# Changing a nanobody's interface with a pomegranate DUF4219 protein

The target was a DUF4219 domain-containing protein from pomegranate (Punica granatum), possibly just one domain of it. Its site was a largely hydrophobic helical surface, flanked by a loop and the N-terminal segment.

Target sequence: MEAGSSSFPSMAPPMFDGENYQAWVVKMIAYMEGCDLWEVLENDYEVAPLHENPTMNQIKYYKEMTTRKAKVKSCLFATVSPTIFTRIMRYGSAKAIWDFLKSEYEID

Starting nanobody (VHH): QVQLQESGGGLVQPGGSLRLSCAASGRGADSNVMSWFRQAPGKEREFVAVALKIFGIKFYADSVQGRFTVSRDDAKNTVYLQMNSLKPEDTAVYYCAIIVDSGGEYAPFYWGQGTQVTVSA

Predicted structure:
Amino acid sequence: MEAGSSSFPSMAPPMFDGENYQAWVVKMIAYMEGCDLWEVLENDYEVAPLHENPTMNQIKYYKEMTTRKAKVKSCLFATVSPTIFTRIMRYGSAKAIWDFLKSEYEID
Amino acid sequence: QVQLQESGGGLVQPGGSLRLSCAASGRGADSNVMSWFRQAPGKEREFVAVALKIFGIKFYADSVQGRFTVSRDDAKNTVYLQMNSLKPEDTAVYYCAIIVDSGGEYAPFYWGQGTQVTVSA
């Protein structure tokens, strides 16, 4: 078990400053795969709201799945320059951020 | 719903230091994203620093990198900004801001009232 409460990878994500999107995106996908986070973004799964009288296991699962989505969003915040961060910080999901970066930077 | 209260501003000489605090309360006060912005007279509000709860990630605007340090105390839902080596260009009203997840396409920022920082000889 890792020490402390954070499981952030020992290596920083590849930095993206708006240039060379194609090179960056390949590295970023590999980075997220290494962190077990790429599937969360790729599938963009939904987490159903808890029902009335949820079991402790249902509560645990819900928290784990919502936390994984928040971790992907945080990784995307960490991978971009401060200038790009101010453009993406208001998106509500990691998928929205990812799609924005693709649409904005993939094609000149 | 969420309430934000900044404190710690004041008048300081160039090269001096100040520590700003912002306490969040109410629904959404345990936000992952806690940040600082500033607005100088006649200028647009600009990003200064952000502290993410997840992974403990922090980053800064280029203009303050190396001089300012953001931190948070999650037990108190409070974000801090330690400002060292202050310059007259740092004179502004400083605002804390947090994102409260609304479940929509965009998550709104909520802003504090601001605290004045003045750096002058």
């Amino acid at each position: 078990m890792e020490a402390g409460s954070s499981s952030f990878p020992s290596m920083a994500p590849p930095m993206f400053d708006g240039e060379n999107y194609q090179a960056w995106v390949v590295k970023m996908i590999a980075y997220m795969e290494g962190c077990d986070l790429w599937e969360v973004l790729e599938n963009d799964y939904e987490v159903a709201p808890l029902h009335e009288n949820p079991t402790m296991n249902q509560i645990k699962y819900y928290k784990e799945m919502t936390t994984r989505k928040a971790k992907v969003k945080s990784c995307l915040f960490a991978t971009v320059s401060p200038t790009i961060f101010t453009r993406i910080m208001r998106y509500g999901s990691a998928k929205a951020i990812w799609d924005f970066l693709k649409s904005e930077y993939e094609i000149d | 719903q969420v309430q934000l209260q900044e404190s710690g501003g004041g008048l300081v000489q160039p090269g001096g230091s100040l520590r700003l605090s912002c306490a969040a309360s109410g629904r959404g006060a345990d936000s992952n994203v806690m940040s600082w912005f500033r607005q100088a007279p006649g200028k647009e509000r600009e990003f200064v620093a952000v502290a993410l709860k997840i992974f403990g990630i922090k980053f800064y605007a280029d203009s303050v990198q190396g001089r300012f340090t953001v931190s948070r105390d999650d037990a108190k839902n409070t974000v801090y900004l330690q400002m060292n080596s202050l310059k007259p260009e740092d004179t502004a009203v400083y605002y804390c801001a947090i994102i409260v997840d609304s479940g929509g396409e965009y998550a709104p920022f909520y802003w504090g009232q601001g605290t004045q920082v003045t750096v002058s000889a």

Every structure and effect on binding here came from computation, so these are educated guesses and not measurements. Numbering runs sequentially along each chain, with no antibody scheme.

At the start, the binder's CDR2 lay along target residues Ala70 to Phe85, its framework covered target Phe85, Thr86 and Met89, and CDR3 met the target's Arg90–Gly92 loop. All changes were in the binder. Each variant was built on, and compared with, the best design so far, called the reference.

## 1. p.Ile54Glu + p.Gly104Lys

Ile54 in CDR2 rested on target Ala70, Lys71 and Ser74, while Gly104 in CDR3 grazed target Gly92. This pair was predicted to underperform the reference by a wide margin. No reliable pose emerged. Charge on a packing surface, or lost glycine flexibility, could have been responsible.

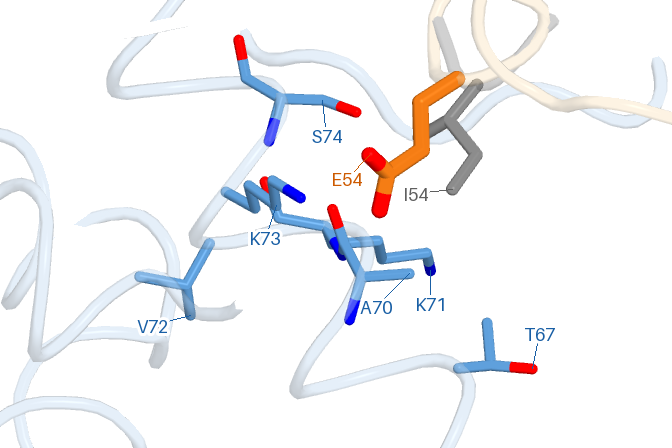
The p.Ile54Glu change laid onto the reference pose near target Ala70, Lys71 and Ser74, with the old side chain gray, the new one orange and target residues blue. Only one of the repeated predictions is pictured each time, with dashes for its possible hydrogen bonds; the text follows the consensus of the predictions, so the two can differ.

## 2. p.Phe55His + p.Phe59Trp

Both phenylalanines were in CDR2: Phe55 contacted target Phe8, Lys71, Ser74 and Cys75, and Phe59 contacted target Phe77 and Phe85. Introducing these changes brought a steep decline in predicted binding. The complex could not be placed with confidence. Histidine is more polar and tryptophan bulkier, and either may have spoiled the fit.

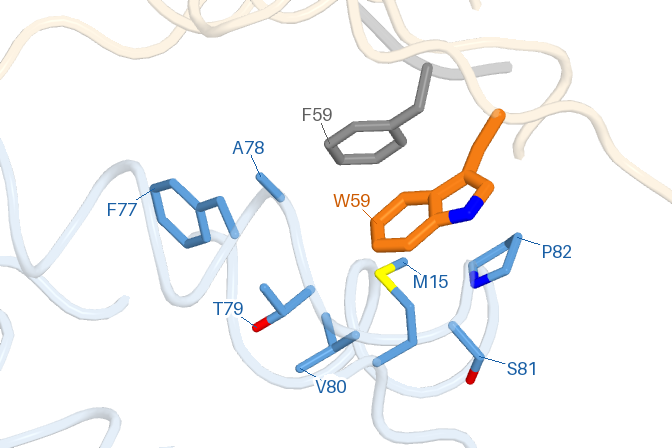
The p.Phe59Trp change near target Phe77, Ala78 and Pro82.

## 3. p.Phe55Leu + p.Tyr106Phe

Phe55 bridged target Phe8 and the helix around Ser74, while Tyr106 in CDR3 leaned on target Arg90 and Tyr91. The changes left the binder less sticky toward the target in the model. Phe106 kept both partners, but Leu55 retained only target Phe8. That points toward leucine's shorter reach, although the missing hydroxyl at 106 was not tested separately.

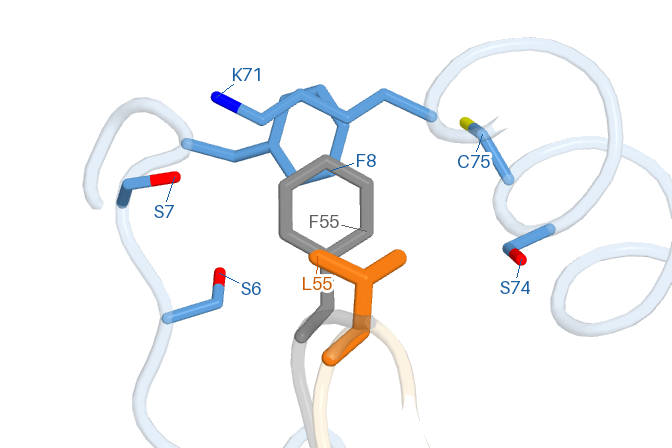
The p.Phe55Leu change among target Phe8, Lys71, Ser74 and Cys75.

## 4. p.Leu52Ile + p.Ser102Thr

Leu52 in CDR2 touched target Ser74 and Phe77, and Ser102 in CDR3 had no consistent partner. In a word, the prediction was better, and this became the reference. Ile52 touched only target Phe77, and Thr102 still had no regular contact. Both new residues are beta-branched and might have steadied their loops, but neither could be credited alone.

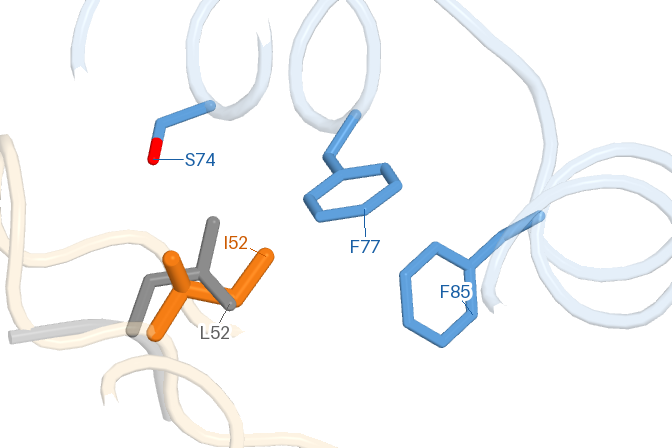
The p.Leu52Ile change beside target Ser74, Phe77 and Phe85.

## 5. p.Ile52Trp + p.Ile57Leu

Ile52 sat on target Phe77, and its CDR2 neighbor Ile57 on target Phe8, Ser74 and Ala78. This set fell far below the reference in the prediction. It yielded no trustworthy pose. Crowding by tryptophan seemed plausible, though leucine's different branching could also have mattered.

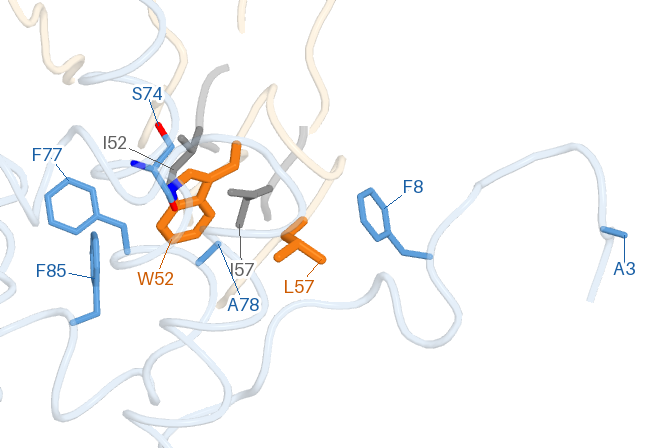
The p.Ile52Trp + p.Ile57Leu changes near target Phe8, Ser74, Phe77 and Ala78.

## 6. p.Ser31Ala

Ser31 in CDR1 made no lasting contact with the target. Alanine gave an improvement in expected binding and was carried forward. Ala31 made no lasting contact either, so the interface did not explain the gain. An effect on the loop's own conformation was possible.

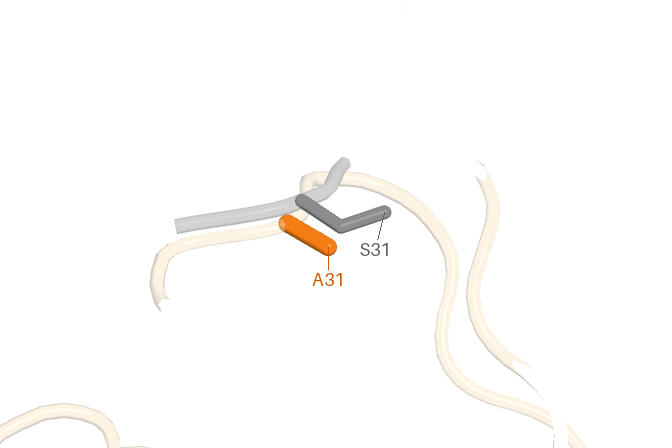
The p.Ser31Ala change, with no target residue close enough to draw.

## 7. p.Phe59Gln + p.Ile99Val

In this reference, Phe59 lay against target Pro82 and Phe85, and Ile99 in CDR3 against target Met89. The pair made the nanobody a weaker predicted binder. Gln59 hydrogen-bonded to the backbone of target Phe77 and Val80, while the shorter Val99 hardly reached target Met89. The polar bonds apparently did not repay the hydrophobic packing lost across both positions.

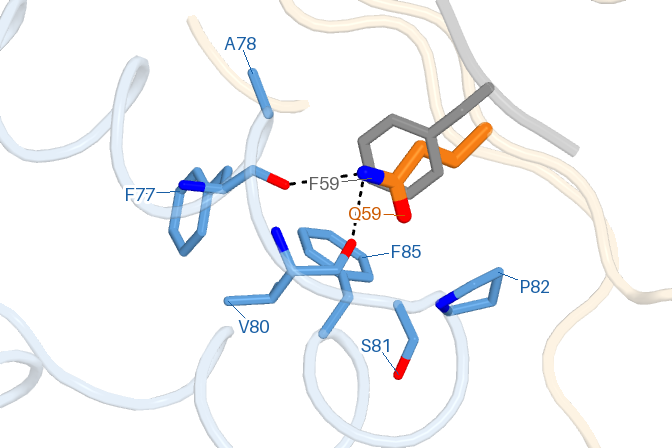
The p.Phe59Gln change near target Phe77, Val80, Pro82 and Phe85.

## 8. p.Ile52Leu + p.Phe109Trp

Ile52 contacted target Phe77, and Phe109 in CDR3 contacted target Met89. The computed verdict was worse. Leu52 regained target Ser74, and Trp109 kept target Met89 while adding a hydrogen bond to its backbone. These added contacts did not account for the decline, which could have come from either change.

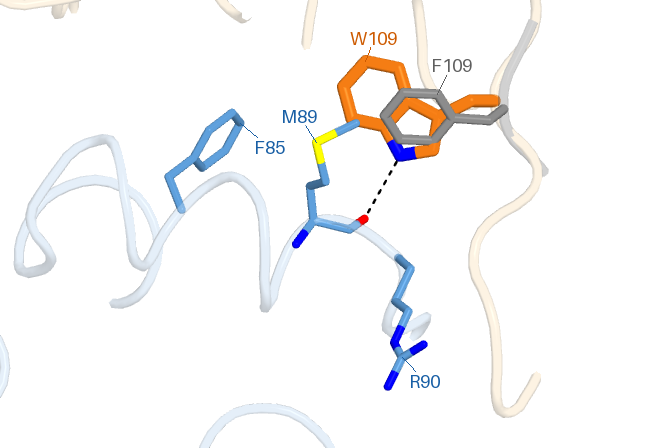
The p.Phe109Trp change beside target Phe85, Met89 and Arg90.

## 9. p.Phe55Tyr + p.Ile99Asp

Phe55 nestled against target Phe8, Lys71 and Ser74, and Ile99 against target Met89. The variant was predicted to trail the reference. Tyr55 shifted to target Pro9, Ser74 and Cys75, while Asp99 left target Met89 for a salt bridge with target Lys73. Stripping water from the new polar groups may have cost more than the salt bridge returned.

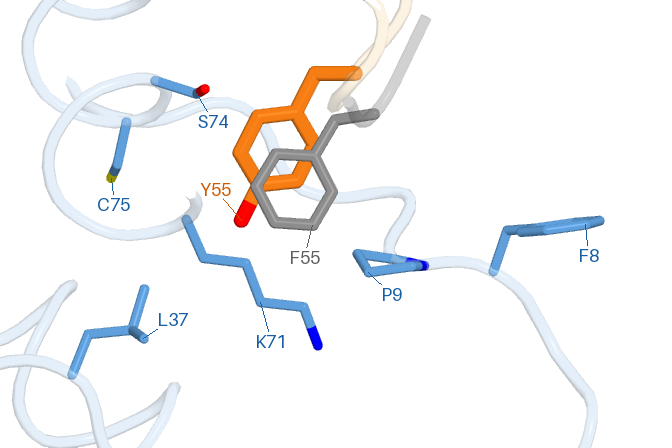
The p.Phe55Tyr change among target Phe8, Pro9, Lys71, Ser74 and Cys75.

## 10. p.Val33Ile

Val33 in CDR1 rested on target Phe77. Adding a methylene here produced a decline in modelled binding. Ile33 kept that contact, and binder Phe59 also picked up target Phe77. Nothing in the contacts explained why this reference responded poorly.

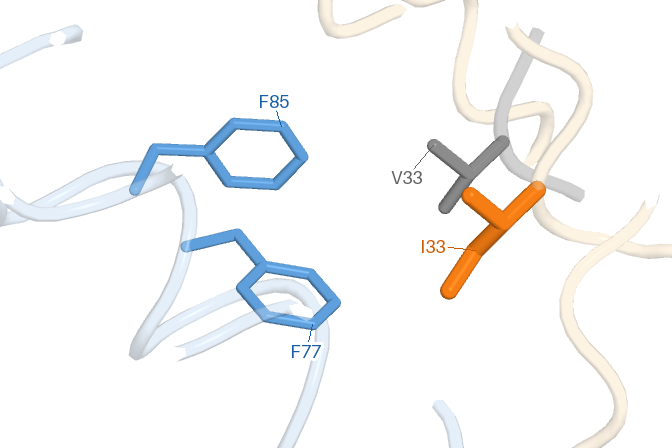
The p.Val33Ile change next to target Phe77 and Phe85.

## 11. p.Val50Tyr

Val50 in CDR2 touched target Phe85. Tyrosine rendered the binder much less sticky in the prediction. Tyr50 reached target Phe85, Thr86 and Met89, and binder Phe55 gained target Cys75. However, binder Phe47 lost target Phe85, and binder Ile57 lost target Ser74. The large ring probably displaced neighbors that had fitted well.

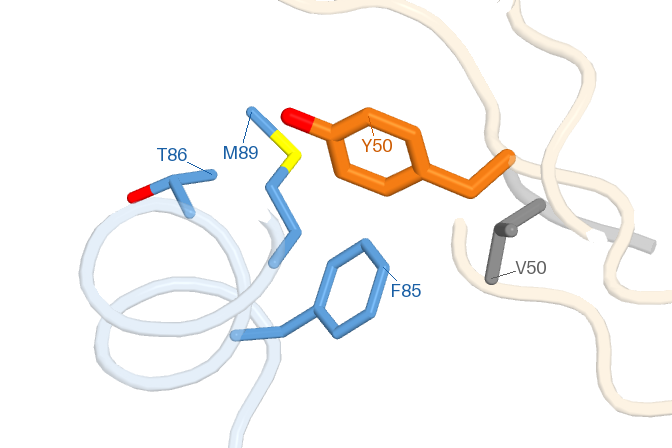
The p.Val50Tyr change facing target Phe85, Thr86 and Met89.

## 12. p.Pro108Lys

Pro108 in CDR3 had no stable target contact. The one-word prediction was better, so Lys108 joined the reference. It had no stable partner either, but other binder residues shifted: Phe55 gained target Cys75, Phe59 gained target Phe77 and Asp101 gained target Lys73, while Val33 slipped away from target Phe77. Removing proline's backbone constraint may have let CDR3 settle differently.

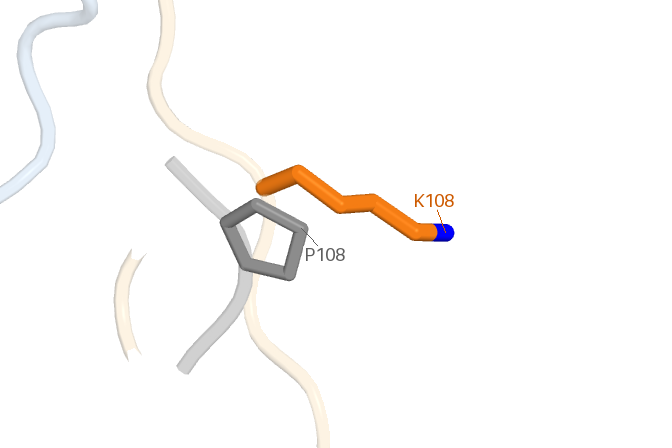
The p.Pro108Lys change, with no target residue near enough to show.

## 13. p.Ile57Pro

Ile57 now lay on target Ser74 and Ala78. This change was computed to perform far below the reference. Pro57 held only target Ala78, which binder Phe59 also began to touch. Proline lacks a backbone NH and restricts the chain, so it may have distorted CDR2 as well as shrinking the contact.

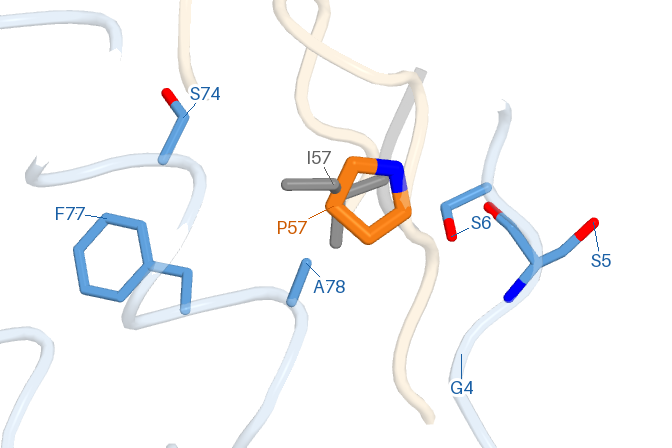
The p.Ile57Pro change near target Ser74, Phe77 and Ala78.

## 14. p.Tyr106Ile

Tyr106 leaned on target Tyr91. Isoleucine brought essentially no shift in predicted binding, and the reference stayed as it was. Ile106 only brushed target Arg90, Tyr91 and Gly92, but binder Gly104 gained a backbone-to-backbone hydrogen bond with target Gly92. That bond may have offset the lost aromatic packing.

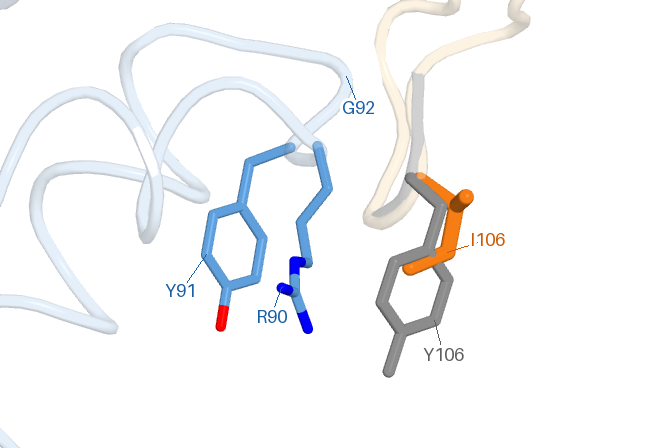
The p.Tyr106Ile change beside target Arg90, Tyr91 and Gly92.

## 15. p.Ile52Leu + p.Glu105Asp

Ile52 sat on target Phe77, and Glu105 in CDR3 shared a backbone hydrogen bond with target Gly92. The changes weakened the binder's modelled hold. Leu52 again added target Ser74, and Asp105 kept the backbone bond, but binder Tyr106 lost target Tyr91. As in variant 8, restoring leucine accompanied a decline, which suggested a preference for isoleucine without isolating it.

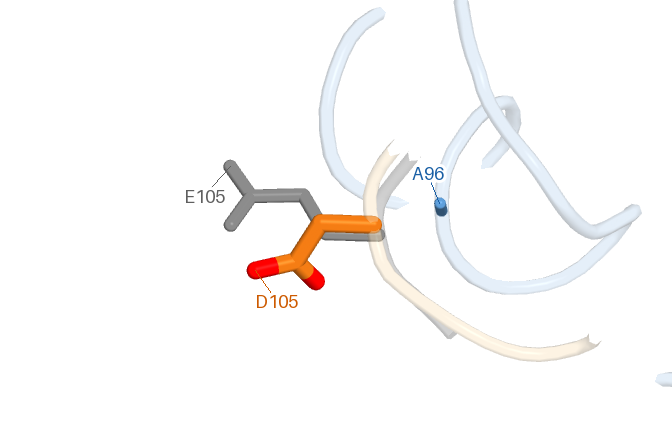
The p.Glu105Asp change near target Ala96.

## 16. p.Val33Ile + p.Tyr106Ile

Val33 by now only skimmed target Phe77, while Tyr106 still rested on target Tyr91. The predicted result came down to better, and both changes were kept. Ile33 restored packing on target Phe77. Ile106 lightly touched target Arg90 to Gly92, while binder Gly104 formed backbone hydrogen bonds with target Gly92 and Ser93.

Alone, p.Tyr106Ile had been neutral, and p.Val33Ile had been unfavorable before p.Pro108Lys. Ile33 perhaps filled a gap that had opened since, or the two isoleucines may have depended on each other.

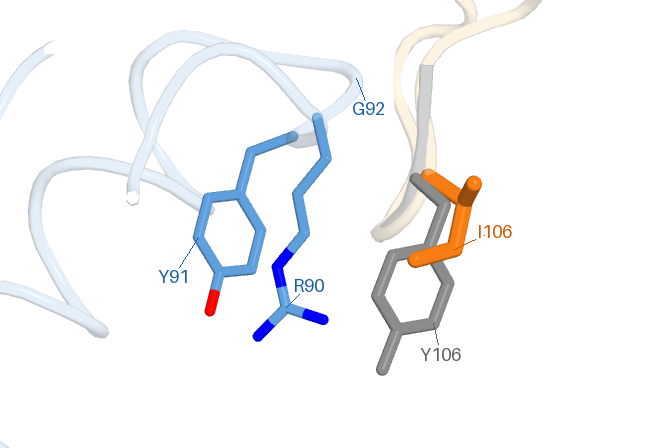
The p.Tyr106Ile change in this variant, alongside target Arg90, Tyr91 and Gly92.

## 17. p.Asn32Asp

Asn32 in CDR1 hydrogen-bonded to target Ser74. Aspartate was predicted to underperform the reference badly. Asp32 kept the bond and binder Phe55 gained target Pro9, but binder Asp101 lost its salt bridge with target Lys73. The added negative charge may have been costly to bury, or may have disturbed that pairing.

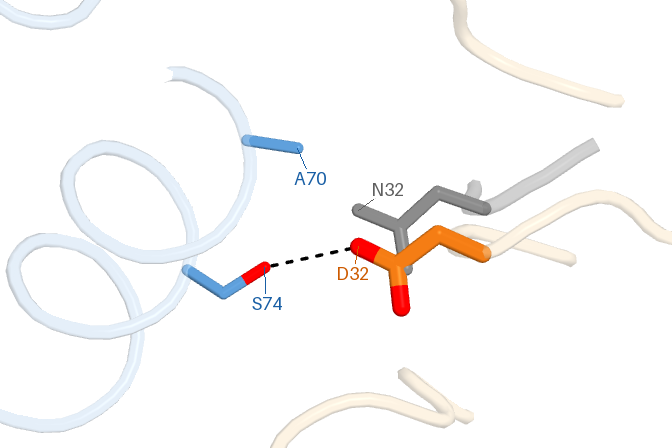
The p.Asn32Asp change next to target Ala70 and Ser74.

## The resulting design

Variant 16 was the best overall, with a confidently modelled interface and far better predicted binding than the start. It carried p.Ser31Ala + p.Val33Ile + p.Leu52Ile + p.Ser102Thr + p.Tyr106Ile + p.Pro108Lys.

Final sequence: QVQLQESGGGLVQPGGSLRLSCAASGRGADANIMSWFRQAPGKEREFVAVAIKIFGIKFYADSVQGRFTVSRDDAKNTVYLQMNSLKPEDTAVYYCAIIVDTGGEIAKFYWGQGTQVTVSA

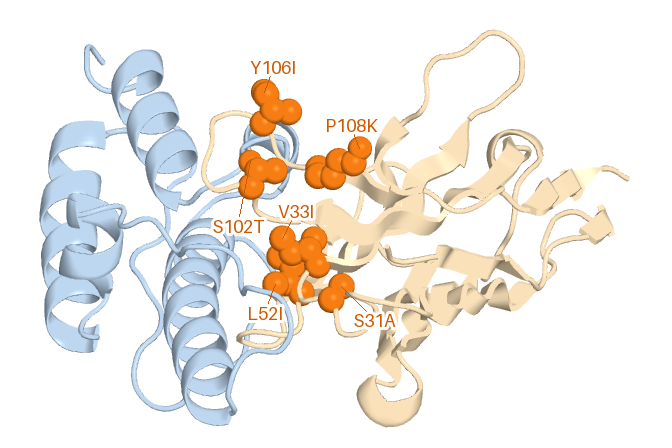
The whole final complex, with the target pale blue, the binder pale orange and side chains that differ from the start shown as orange spheres.

## What this target wants from a binder

The predictions favored closely fitted hydrophobic side chains over the helical face. Binder Ile33, Ile52 and Phe59 met target Phe77, while Phe47, Val50 and Phe59 covered target Phe85, and Phe37 and Phe47 covered target Met89. Binder Ile54, Phe55 and Ile57 surrounded target Ser74, with Phe55 also reaching target Phe8.

At the edges, the models favored a neutral Asn32 bonding to target Ser74 and Asp101 paired with target Lys73. Much of the remaining recognition used backbone hydrogen bonds: binder residues 102–105 with target Gly92, Gly104 with target Ser93, Ala107 with target Arg90, and Phe55 and Lys58 with target Ser7 and Ser5. Position 106 did not need a ring, and Ala31 and Lys108 helped without steady contacts of their own.

The clearest things to avoid, by prediction, were tyrosine at binder position 50, proline at 57 and aspartate at 32. Variants with tryptophan at 52, a charge at 54, or replacements for Phe55, Phe59 or Ile99 also lost ground, though always with a second change present. Overall, the predictions favored preserving the existing fit over adding bulk or polar contacts within the hydrophobic patch.